Study Guide: Editing a Minibinder Against an SHSP Domain

The target is an SHSP domain-containing protein from Actinomycetes, possibly one domain of a longer chain. The binder is a 71-residue minibinder. Every structure and every outcome below is a computed prediction; nothing here has been measured at the bench.

Target sequence: MVFMRFDPLRGPDRPAEHVNSAARAARTLPLEMLRRGDHVVVAIDLAGVNPRNIEVTVEGNVVEIGTRRLSLQQDGDEVIVDERGHGELRRHLFLGVDVDPSAMTAACERGVLTLTIPRSQACKPRKVEIESADEGRRALRSGSDHQRTVTA

Starting design: SEETVLLRKSLKGTYFVVLLVKDDDGIYRNEVLLETKDEDEAYAYFDENVDEDEYDAFVDEYGEDFVVAVQ

Predicted complex (target, then binder):
Amino acid sequence: MVFMRFDPLRGPDRPAEHVNSAARAARTLPLEMLRRGDHVVVAIDLAGVNPRNIEVTVEGNVVEIGTRRLSLQQDGDEVIVDERGHGELRRHLFLGVDVDPSAMTAACERGVLTLTIPRSQACKPRKVEIESADEGRRALRSGSDHQRTVTA
Amino acid sequence: SEETVLLRKSLKGTYFVVLLVKDDDGIYRNEVLLETKDEDEAYAYFDENVDEDEYDAFVDEYGEDFVVAVQ
Repeated sequence: MVFMRFDPLRGPDRPAEHVNSAARAARTLPLEMLRRGDHVVVAIDLAGVNPRNIEVTVEGNVVEIGTRRLSLQQDGDEVIVDERGHGELRRHLFLGVDVDPSAMTAACERGVLTLTIPRSQACKPRKVEIESADEGRRALRSGSDHQRTVTA
Repeated sequence: SEETVLLRKSLKGTYFVVLLVKDDDGIYRNEVLLETKDEDEAYAYFDENVDEDEYDAFVDEYGEDFVVAVQ
């Protein structure tokens, strides 16, 4: 019996942390991501961020965008509403194997960081030599664990 | 709309269990269901919340390595 753990549009009675944290994080570094042909294009809103404080880190198919947004607040201020997010801000992109983030380009204009992530060259077919010393027995772990497919 | 639960690990070792939804316009949205540095907690939560049929259906249509953007 398959079920319905939640309605993602309405959601179950979600813990405030899960829903509110995701919504607030999305509003602090809003992001648009598109597949454009064989590229991935990402736009990240960085209004109020000093471009010198933008850091983009790539390892494998994971990209982290980190930055710092300064608050306007000073001593003696009364904060009435704060929806912007301050201090250290971060987004994580977990990309598919069809693109190569290590070859991406980045540009920042009008407070928007744009990343362009090209197709991976590793998609070319190649002949694999089979080495048969005592290794015919390796195959047990591959391909059968759908629910534990995890990318880093 | 189509959906699945995914497990992802950041460069700093933080695990995210994410609900990924493709809406009627074909736009992906995601919601972080759990964020933790505890690997055992992350896997347990993922295993409890993933629906194998939904996951397999999502993979069959969109491929196994979905692009996911997380906070």

In the starting model, the binder's last strand lies alongside the target strand that contains His92 and Phe94. Binder Val68 and Val70 pair with those two residues, backbone to backbone, and both valine side chains rest against target Phe94. Nearby, binder Val67 meets target Met33 and Leu95, and Ala69 meets Leu31. Binder Arg8, Ser10 and Phe16 add side-chain contacts to His92 and Phe94. At one edge, binder Leu11 covers target Thr57, Glu59 and Val62, while Lys12 forms a salt bridge with target Glu64. At another, binder Glu54 forms a salt bridge with target Arg5.

Each round edits the baseline, meaning the best design so far. An edit is carried forward only if the new design is predicted to beat that baseline. Try to answer each question before reading the result.

1. Can the Lys9Glu variant out-bind the running best, by prediction? Lys9 sits on the binder's first strand, where it only grazes target Val62 and Phe94. The edit swaps a positive side chain for a negative one.

Result: No, it is predicted to fall far short, and the baseline stays. The model does not settle on a reliable placement, so no new contacts can be read. The old contacts were slight, and they do not explain so large a drop.

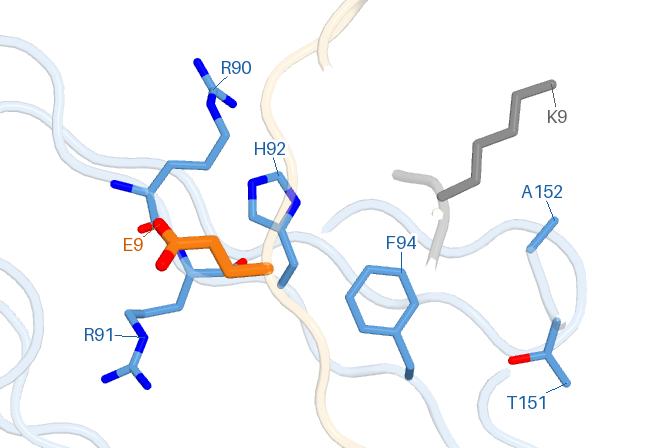
Lys9Glu laid onto the earlier design's pose, with the old side chain gray, the new one orange, and target Arg90, Arg91, His92, Phe94, Thr151 and Ala152 blue. These views use one predicted model apiece and draw its polar contacts as dashes; the text follows the consensus of the predictions, so the two can differ.

2. Quick sanity check on Leu11Ser + Glu52Gln: predicted gain, loss, or wash? Leu11, in a binder loop, lies against target Thr57, Glu59 and Val62. Glu52, on the second helix, has no lasting contact with the target.

Result: Loss, by prediction, and the baseline stays. The binder's placement becomes uncertain. Serine is small and polar, so it probably cannot replace leucine's greasy cover over Val62, though the paired edit keeps the blame from being certain.

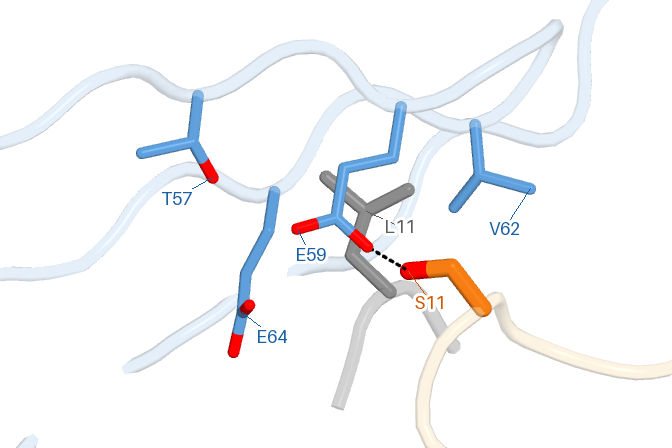
Leu11Ser in close-up, with target Thr57, Glu59, Val62 and Glu64.

3. Could you possibly give me your verdict on Leu11Gln + Glu54Met: a predicted help, a hindrance, or neither for binding the target? Leu11 covers the same three target residues as before. Glu54, on the second helix, forms a salt bridge with target Arg5.

Result: A hindrance, and a large one by prediction. The baseline stays, and again no trustworthy pose emerges. Glutamine has length but is polar, and methionine carries no charge to offer Arg5. Either change could hurt, and this round cannot separate them.

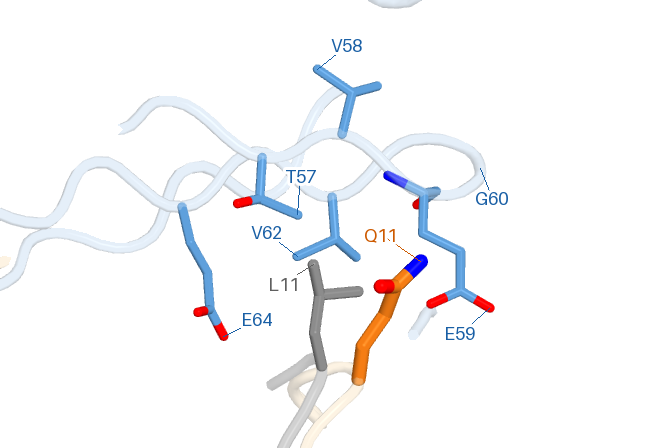
Leu11Gln laid onto the earlier design's pose, with target Thr57, Val58, Glu59, Gly60, Val62 and Glu64.

4. Evaluate Leu11Tyr + Asp65Trp: better binder, worse binder, or equivalent, as modelled? Leu11 still covers target Thr57, Glu59 and Val62. Asp65 sits in the loop before the binder's last strand and just reaches target Gly96 and Val97.

Result: Worse binder, by prediction, and the baseline stays. The model gives no dependable placement. Both new side chains are large and aromatic, and one or both may be too bulky for their places, but the two effects are tangled together.

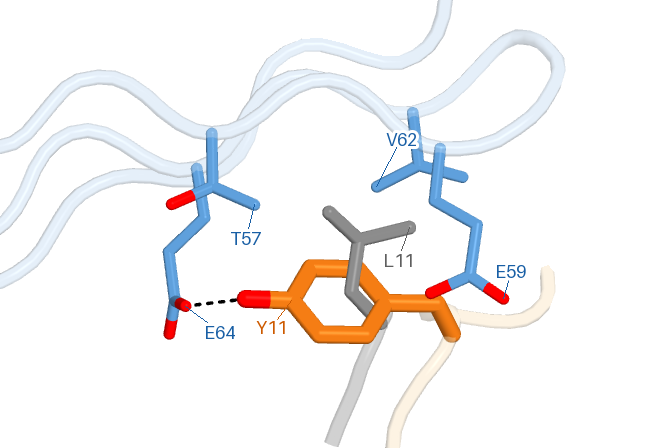
Leu11Tyr in close-up, with target Thr57, Glu59, Val62 and Glu64.

5. Is Val70Asn likely to be harmful to predicted binding? Val70, on the binder's last strand, makes backbone hydrogen bonds with target Arg91 and His92, and its side chain rests against Phe94.

Result: Yes, likely harmful, with a large predicted drop. The baseline stays, and the pose is no longer reliable. Asparagine is polar where valine was greasy, which probably suits the aromatic face of Phe94 poorly. This edit was made alone, so the loss belongs to it.

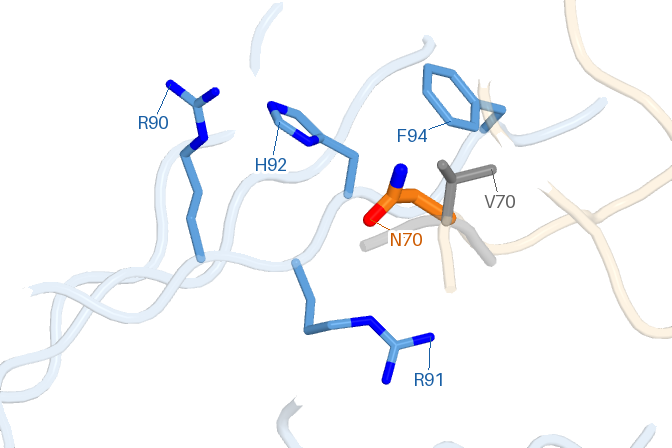
Val70Asn in close-up, with target Arg90, Arg91, His92 and Phe94.

6. Can the Glu54Tyr variant out-bind the running best, by prediction? Glu54 holds the salt bridge to target Arg5 from the binder's second helix.

Result: No, it is predicted to fall short, and the baseline stays. No confident contacts can be listed for the tyrosine. Tyrosine is neutral, so it cannot keep the salt bridge, and that is the likeliest reason for the loss.

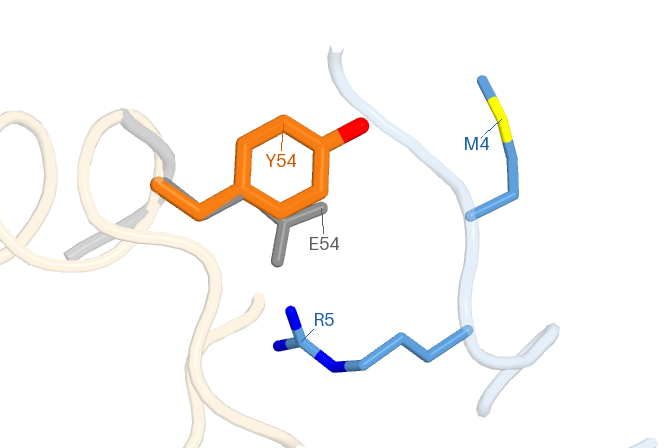
Glu54Tyr laid onto the earlier design's pose, with target Met4 and Arg5.

7. Quick sanity check on Glu64Asp + Asp65Asn, both in the binder loop before the last strand: predicted gain, loss, or wash? Binder Glu64 has no lasting target contact, and Asp65 only just reaches target Gly96 and Val97.

Result: Gain, by prediction. Both edits are carried forward into a new baseline. The pose shifts, and Asn65 now rests against target Asp98, while Asp64 still makes no lasting contact. Binder Lys12 loses its salt bridge with target Glu64. Removing a negative charge near Asp98 may ease repulsion, but the two edits were not tested apart.

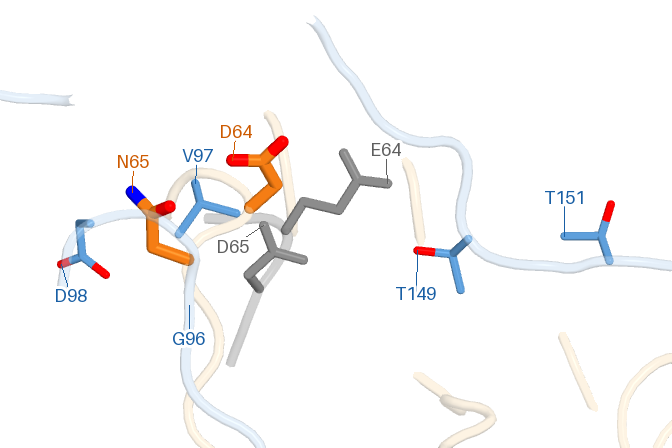
Asp65Asn and Glu64Asp in close-up, with target Gly96, Val97, Asp98, Thr149 and Thr151.

8. Could you possibly give me your verdict on Arg8Asn + Lys12Glu: a predicted help, a hindrance, or neither? Arg8, on the first strand, lies against target Phe94. Lys12, in the loop that follows, sits near target Arg90, which carries the same positive charge.

Result: A hindrance, again a large one by prediction, so the baseline stays. The pose cannot be trusted. Relieving the like charges near Arg90 does not rescue the design. Asparagine is shorter than arginine and probably covers Phe94 less well, while Glu12 would bring a negative charge toward target Glu64. The shares are unknown.

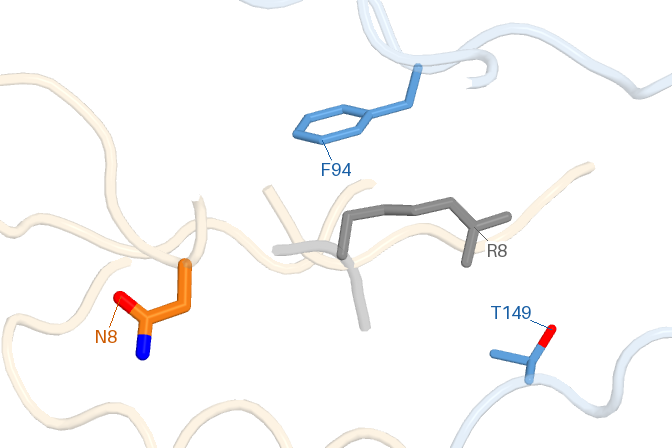
Arg8Asn laid onto the earlier design's pose, with target Phe94 and Thr149.

9. Evaluate Glu31Ser + Phe46Gln: better binder, worse binder, or equivalent, as modelled? Glu31, on the third strand, sits near target Glu17, a like charge. Phe46, on the first helix, has no lasting target contact.

Result: Worse binder, by a wide predicted margin, and the baseline stays. No reliable pose comes back. Losing a like-charge clash should not hurt in itself, so the target contacts do not explain this. Replacing greasy Phe46 with a polar residue may disturb the binder's own packing, but that is only a guess.

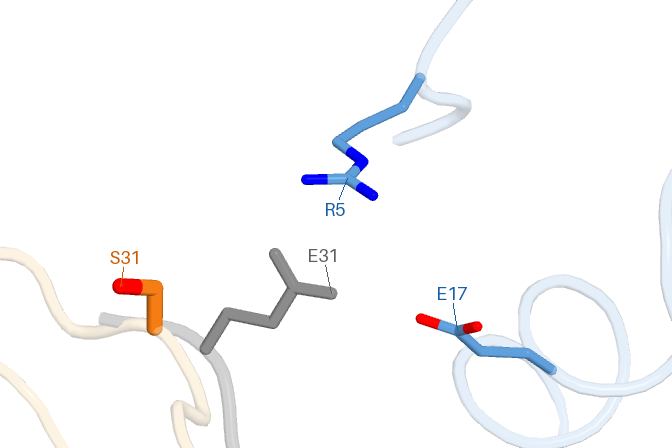
Glu31Ser laid onto the earlier design's pose, with target Arg5 and Glu17.

10. Is Val67Phe likely to be harmful to predicted binding? Val67, on the binder's last strand, rests against target Met33 and Leu95.

Result: No, likely beneficial. The edit is carried forward into a new baseline. Phe67 reaches target Met33, Arg35, Val40, Leu95, Gly96 and Val99, and Asn65 now also touches Val97. There are costs: binder Glu35 loses a salt bridge with target Arg24, and Val70 loses its contact with Phe94. The larger greasy ring probably fills this pocket better than valine does.

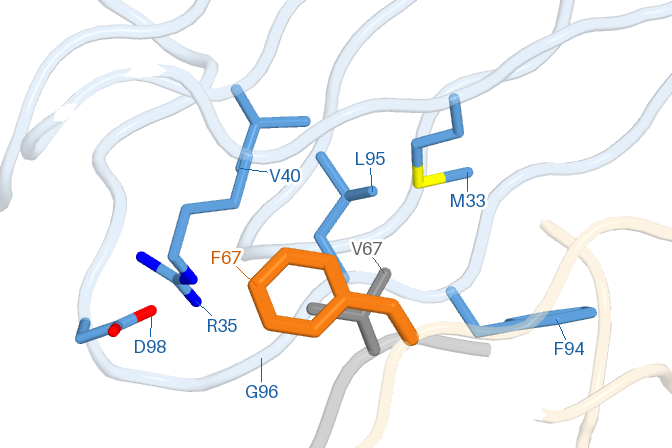
Val67Phe in close-up, with target Met33, Arg35, Val40, Phe94, Leu95, Gly96 and Asp98.

11. Can the Phe67Ala variant out-bind the running best, by prediction? Phe67 now touches all six target residues named in the previous round.

Result: No, it is predicted to fall short, and the baseline stays. Ala67 keeps only Met33 and Leu95. Binder Asn65 also loses its contact with Val97 and its side-chain hydrogen bonds to the backbone of Val97 and Asp98. Alanine is probably too small to fill the space that phenylalanine occupied.

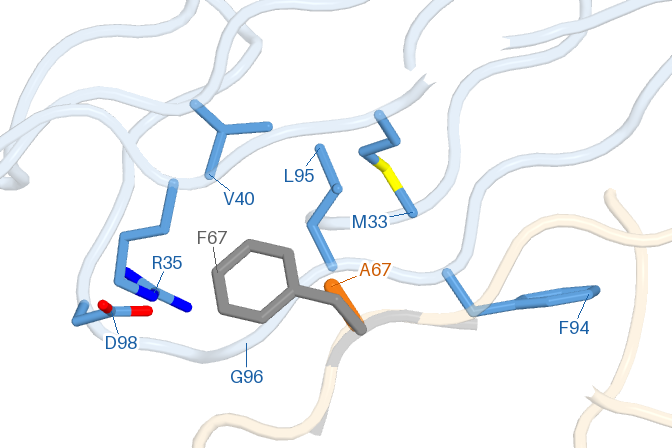
Phe67Ala in close-up, with target Met33, Arg35, Val40, Phe94, Leu95, Gly96 and Asp98.

12. Quick sanity check on Val70Leu: predicted gain, loss, or wash? In this baseline, Val70 keeps its backbone hydrogen bonds with target Arg91 and His92, and its side chain rests against His92.

Result: Wash. The two designs are predicted to be about equal, so the baseline stays. The binder is placed differently, and Leu70 has no lasting target contact there. The contacts listed do not explain how the new placement manages a tie.

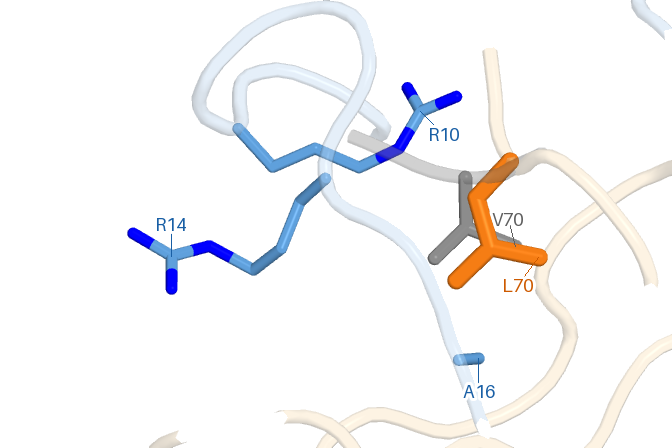
Val70Leu, with the old binder laid onto the new pose and target Arg10, Arg14 and Ala16 drawn.

13. Could you possibly give me your verdict on Val32Gln + Phe67Leu: a predicted help, a hindrance, or neither? Val32, on the third strand, has no lasting target contact. Phe67 still fills its six-residue site.

Result: A hindrance, and a large one by prediction, so the baseline stays. Leu67 keeps Met33, Val40 and Leu95 but loses Arg35, Gly96 and Val99. The pose shifts: Val70 regains Phe94, while Ser10 loses His92 and Leu11 loses Thr57. Leucine is greasy but lacks the aromatic ring, which may matter here. Val32Gln could share the blame.

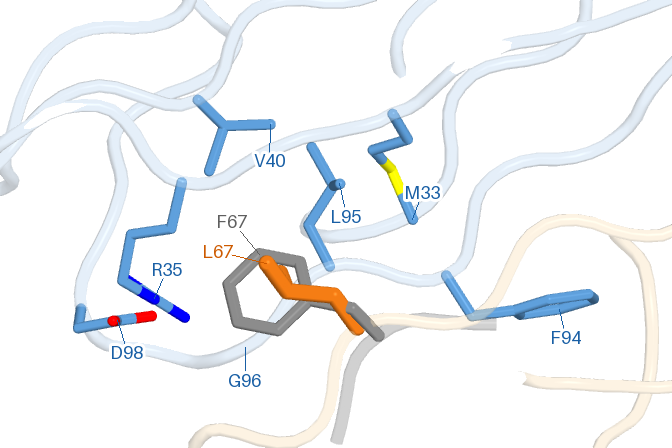
Phe67Leu in close-up, with target Met33, Arg35, Val40, Phe94, Leu95, Gly96 and Asp98.

14. Evaluate Val5Ile + Lys12Arg: better binder, worse binder, or equivalent, as modelled? Val5, on the first strand, has no lasting target contact. Lys12 merely skims target Glu64 and Arg90.

Result: Better binder, by prediction. Both edits are carried forward into a new baseline. Arg12 rests against target Glu64 and Arg90 and forms a salt bridge with Glu64, despite the like charge of Arg90. Val70 also regains Phe94. Arginine's longer, positive side chain probably helps it engage Glu64, but Val5Ile came along and its share is unknown.

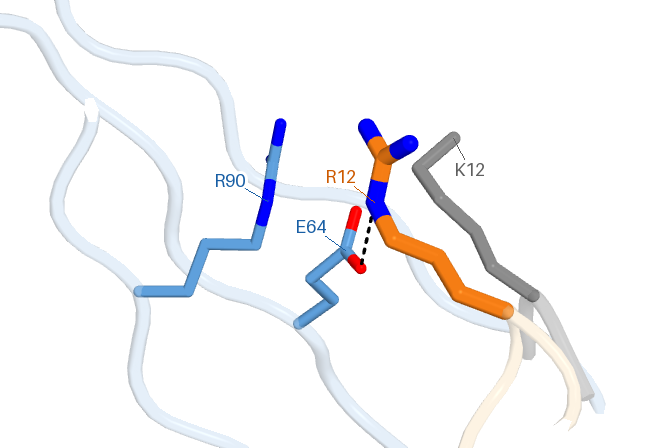
Lys12Arg in close-up, with target Glu64 and Arg90.

15. Is Val68Tyr + Ala69Tyr likely to be harmful to predicted binding? Val68, on the last strand, pairs with target Phe94 through the backbone and covers it with its side chain. Ala69 rests against Leu31 and makes a backbone hydrogen bond to Arg91.

Result: Yes, likely harmful, by a large predicted margin. The baseline stays. Tyr68 keeps its contacts, and Tyr69 touches Leu31 and Arg91 but loses the backbone hydrogen bond. The pose shifts, and Asn65 loses its contact with Gly96 and its hydrogen bonds to the backbone of Val97 and Asp98. Two much larger side chains side by side probably disturb the fit.

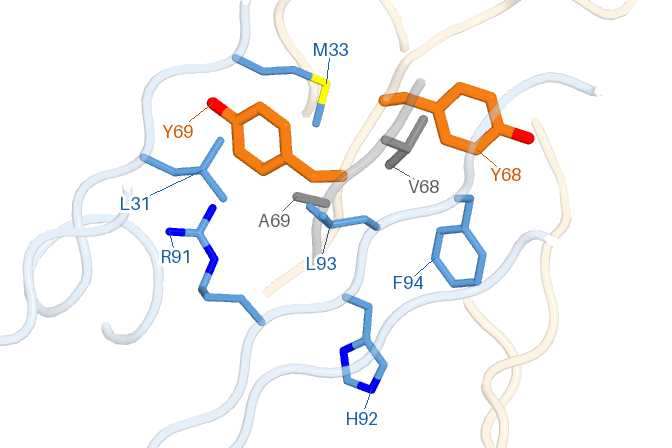
Ala69Tyr and Val68Tyr, with the old binder laid onto the new pose and target Leu31, Met33, Arg91, His92, Leu93 and Phe94 drawn.

16. Can the Ala69Asp + Val70Leu variant out-bind the running best, by prediction? Ala69 has the contacts just described. Val70 makes backbone hydrogen bonds with target Arg91 and His92, and its side chain touches His92 and Phe94.

Result: No, it is predicted to fall far short, and the baseline stays. Asp69 gains a salt bridge with Arg91 but gives up Leu31. Leu70 keeps His92 and Phe94 yet loses the backbone hydrogen bond to Arg91. Elsewhere, Phe16 loses Phe94, and Asn65 loses Gly96 and a hydrogen bond to Val97. The new salt bridge probably does not repay these losses.

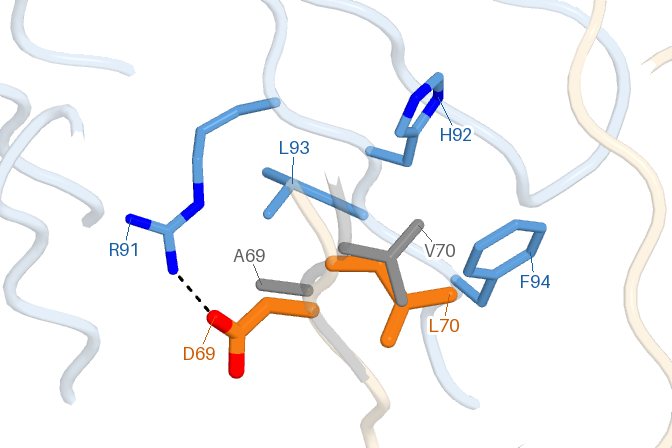
Val70Leu and Ala69Asp, with the old binder laid onto the new pose and target Arg91, His92, Leu93 and Phe94 drawn.

17. Quick sanity check on Ser10Leu + Phe67Tyr: predicted gain, loss, or wash? Ser10, on the first strand, rests against target His92. Phe67 fills its site against Met33, Arg35, Val40, Leu95, Gly96 and Val99.

Result: Loss, and a large one by prediction, so the baseline stays. No dependable pose is returned. Tyrosine adds a polar hydroxyl to a largely greasy site, and leucine is bulkier than serine. Either could be responsible.

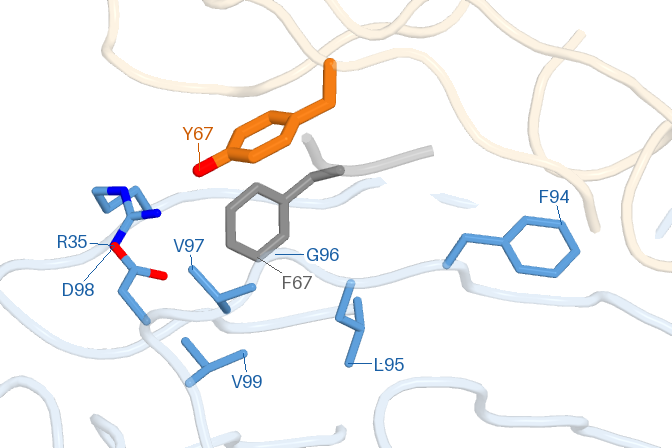
Phe67Tyr laid onto the earlier design's pose, with target Arg35, Phe94, Leu95, Gly96, Val97, Asp98 and Val99.

The best design overall is the baseline set in round 14. It carries Val5Ile, Lys12Arg, Glu64Asp, Asp65Asn and Val67Phe, and it is predicted to be far better than the start.

Final design: SEETILLRKSLRGTYFVVLLVKDDDGIYRNEVLLETKDEDEAYAYFDENVDEDEYDAFVDEYGDNFFVAVQ

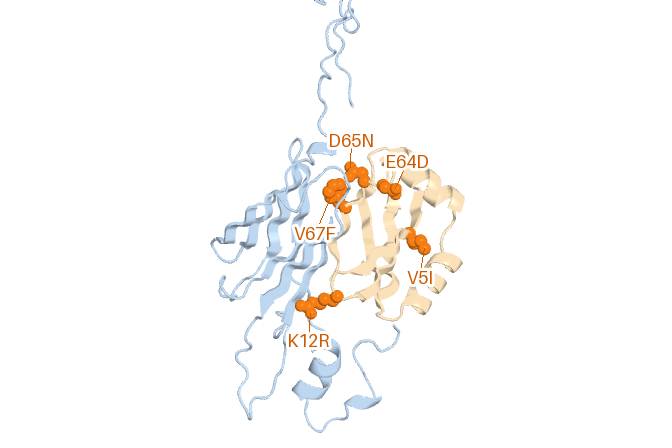
The whole final complex, with the target pale blue, the binder pale orange, and the side chains that differ from the start shown as orange spheres.

What this target wants from a binder

The predictions favor a last strand that pairs closely with the target strand around Arg91, His92 and Phe94. Within it, position 67 wants a large, greasy, aromatic side chain: phenylalanine beats valine and alanine in single edits, while leucine and tyrosine lose only in paired ones. Position 70 favors a greasy residue. Asparagine fails there alone, and leucine merely ties. At positions 68 and 69, the small greasy residues remain the safer choice, since the larger or charged replacements lose, though always in pairs.

Next to that strand, asparagine at position 65 suits the target loop from Gly96 to Asp98, where its side chain forms hydrogen bonds in the final model. Position 11 favors leucine over Thr57, Glu59 and Val62; serine, glutamine and tyrosine all lose, each with a partner edit. Position 12 favors a positive charge facing target Glu64, with arginine ahead of lysine, again in a paired test. Arg8, Ser10 and Phe16 support the His92 and Phe94 surface, but none was tested alone.

The predictions advise against polar residues facing Phe94, bulky additions along the last strand outside position 67, and a new salt bridge bought at the cost of strand pairing. Two cautions remain. Replacing Glu54 is predicted to hurt, yet its salt bridge to Arg5 is absent from the final interface. Lys9 and the Glu31 and Phe46 pair also proved sensitive for reasons the contacts do not show.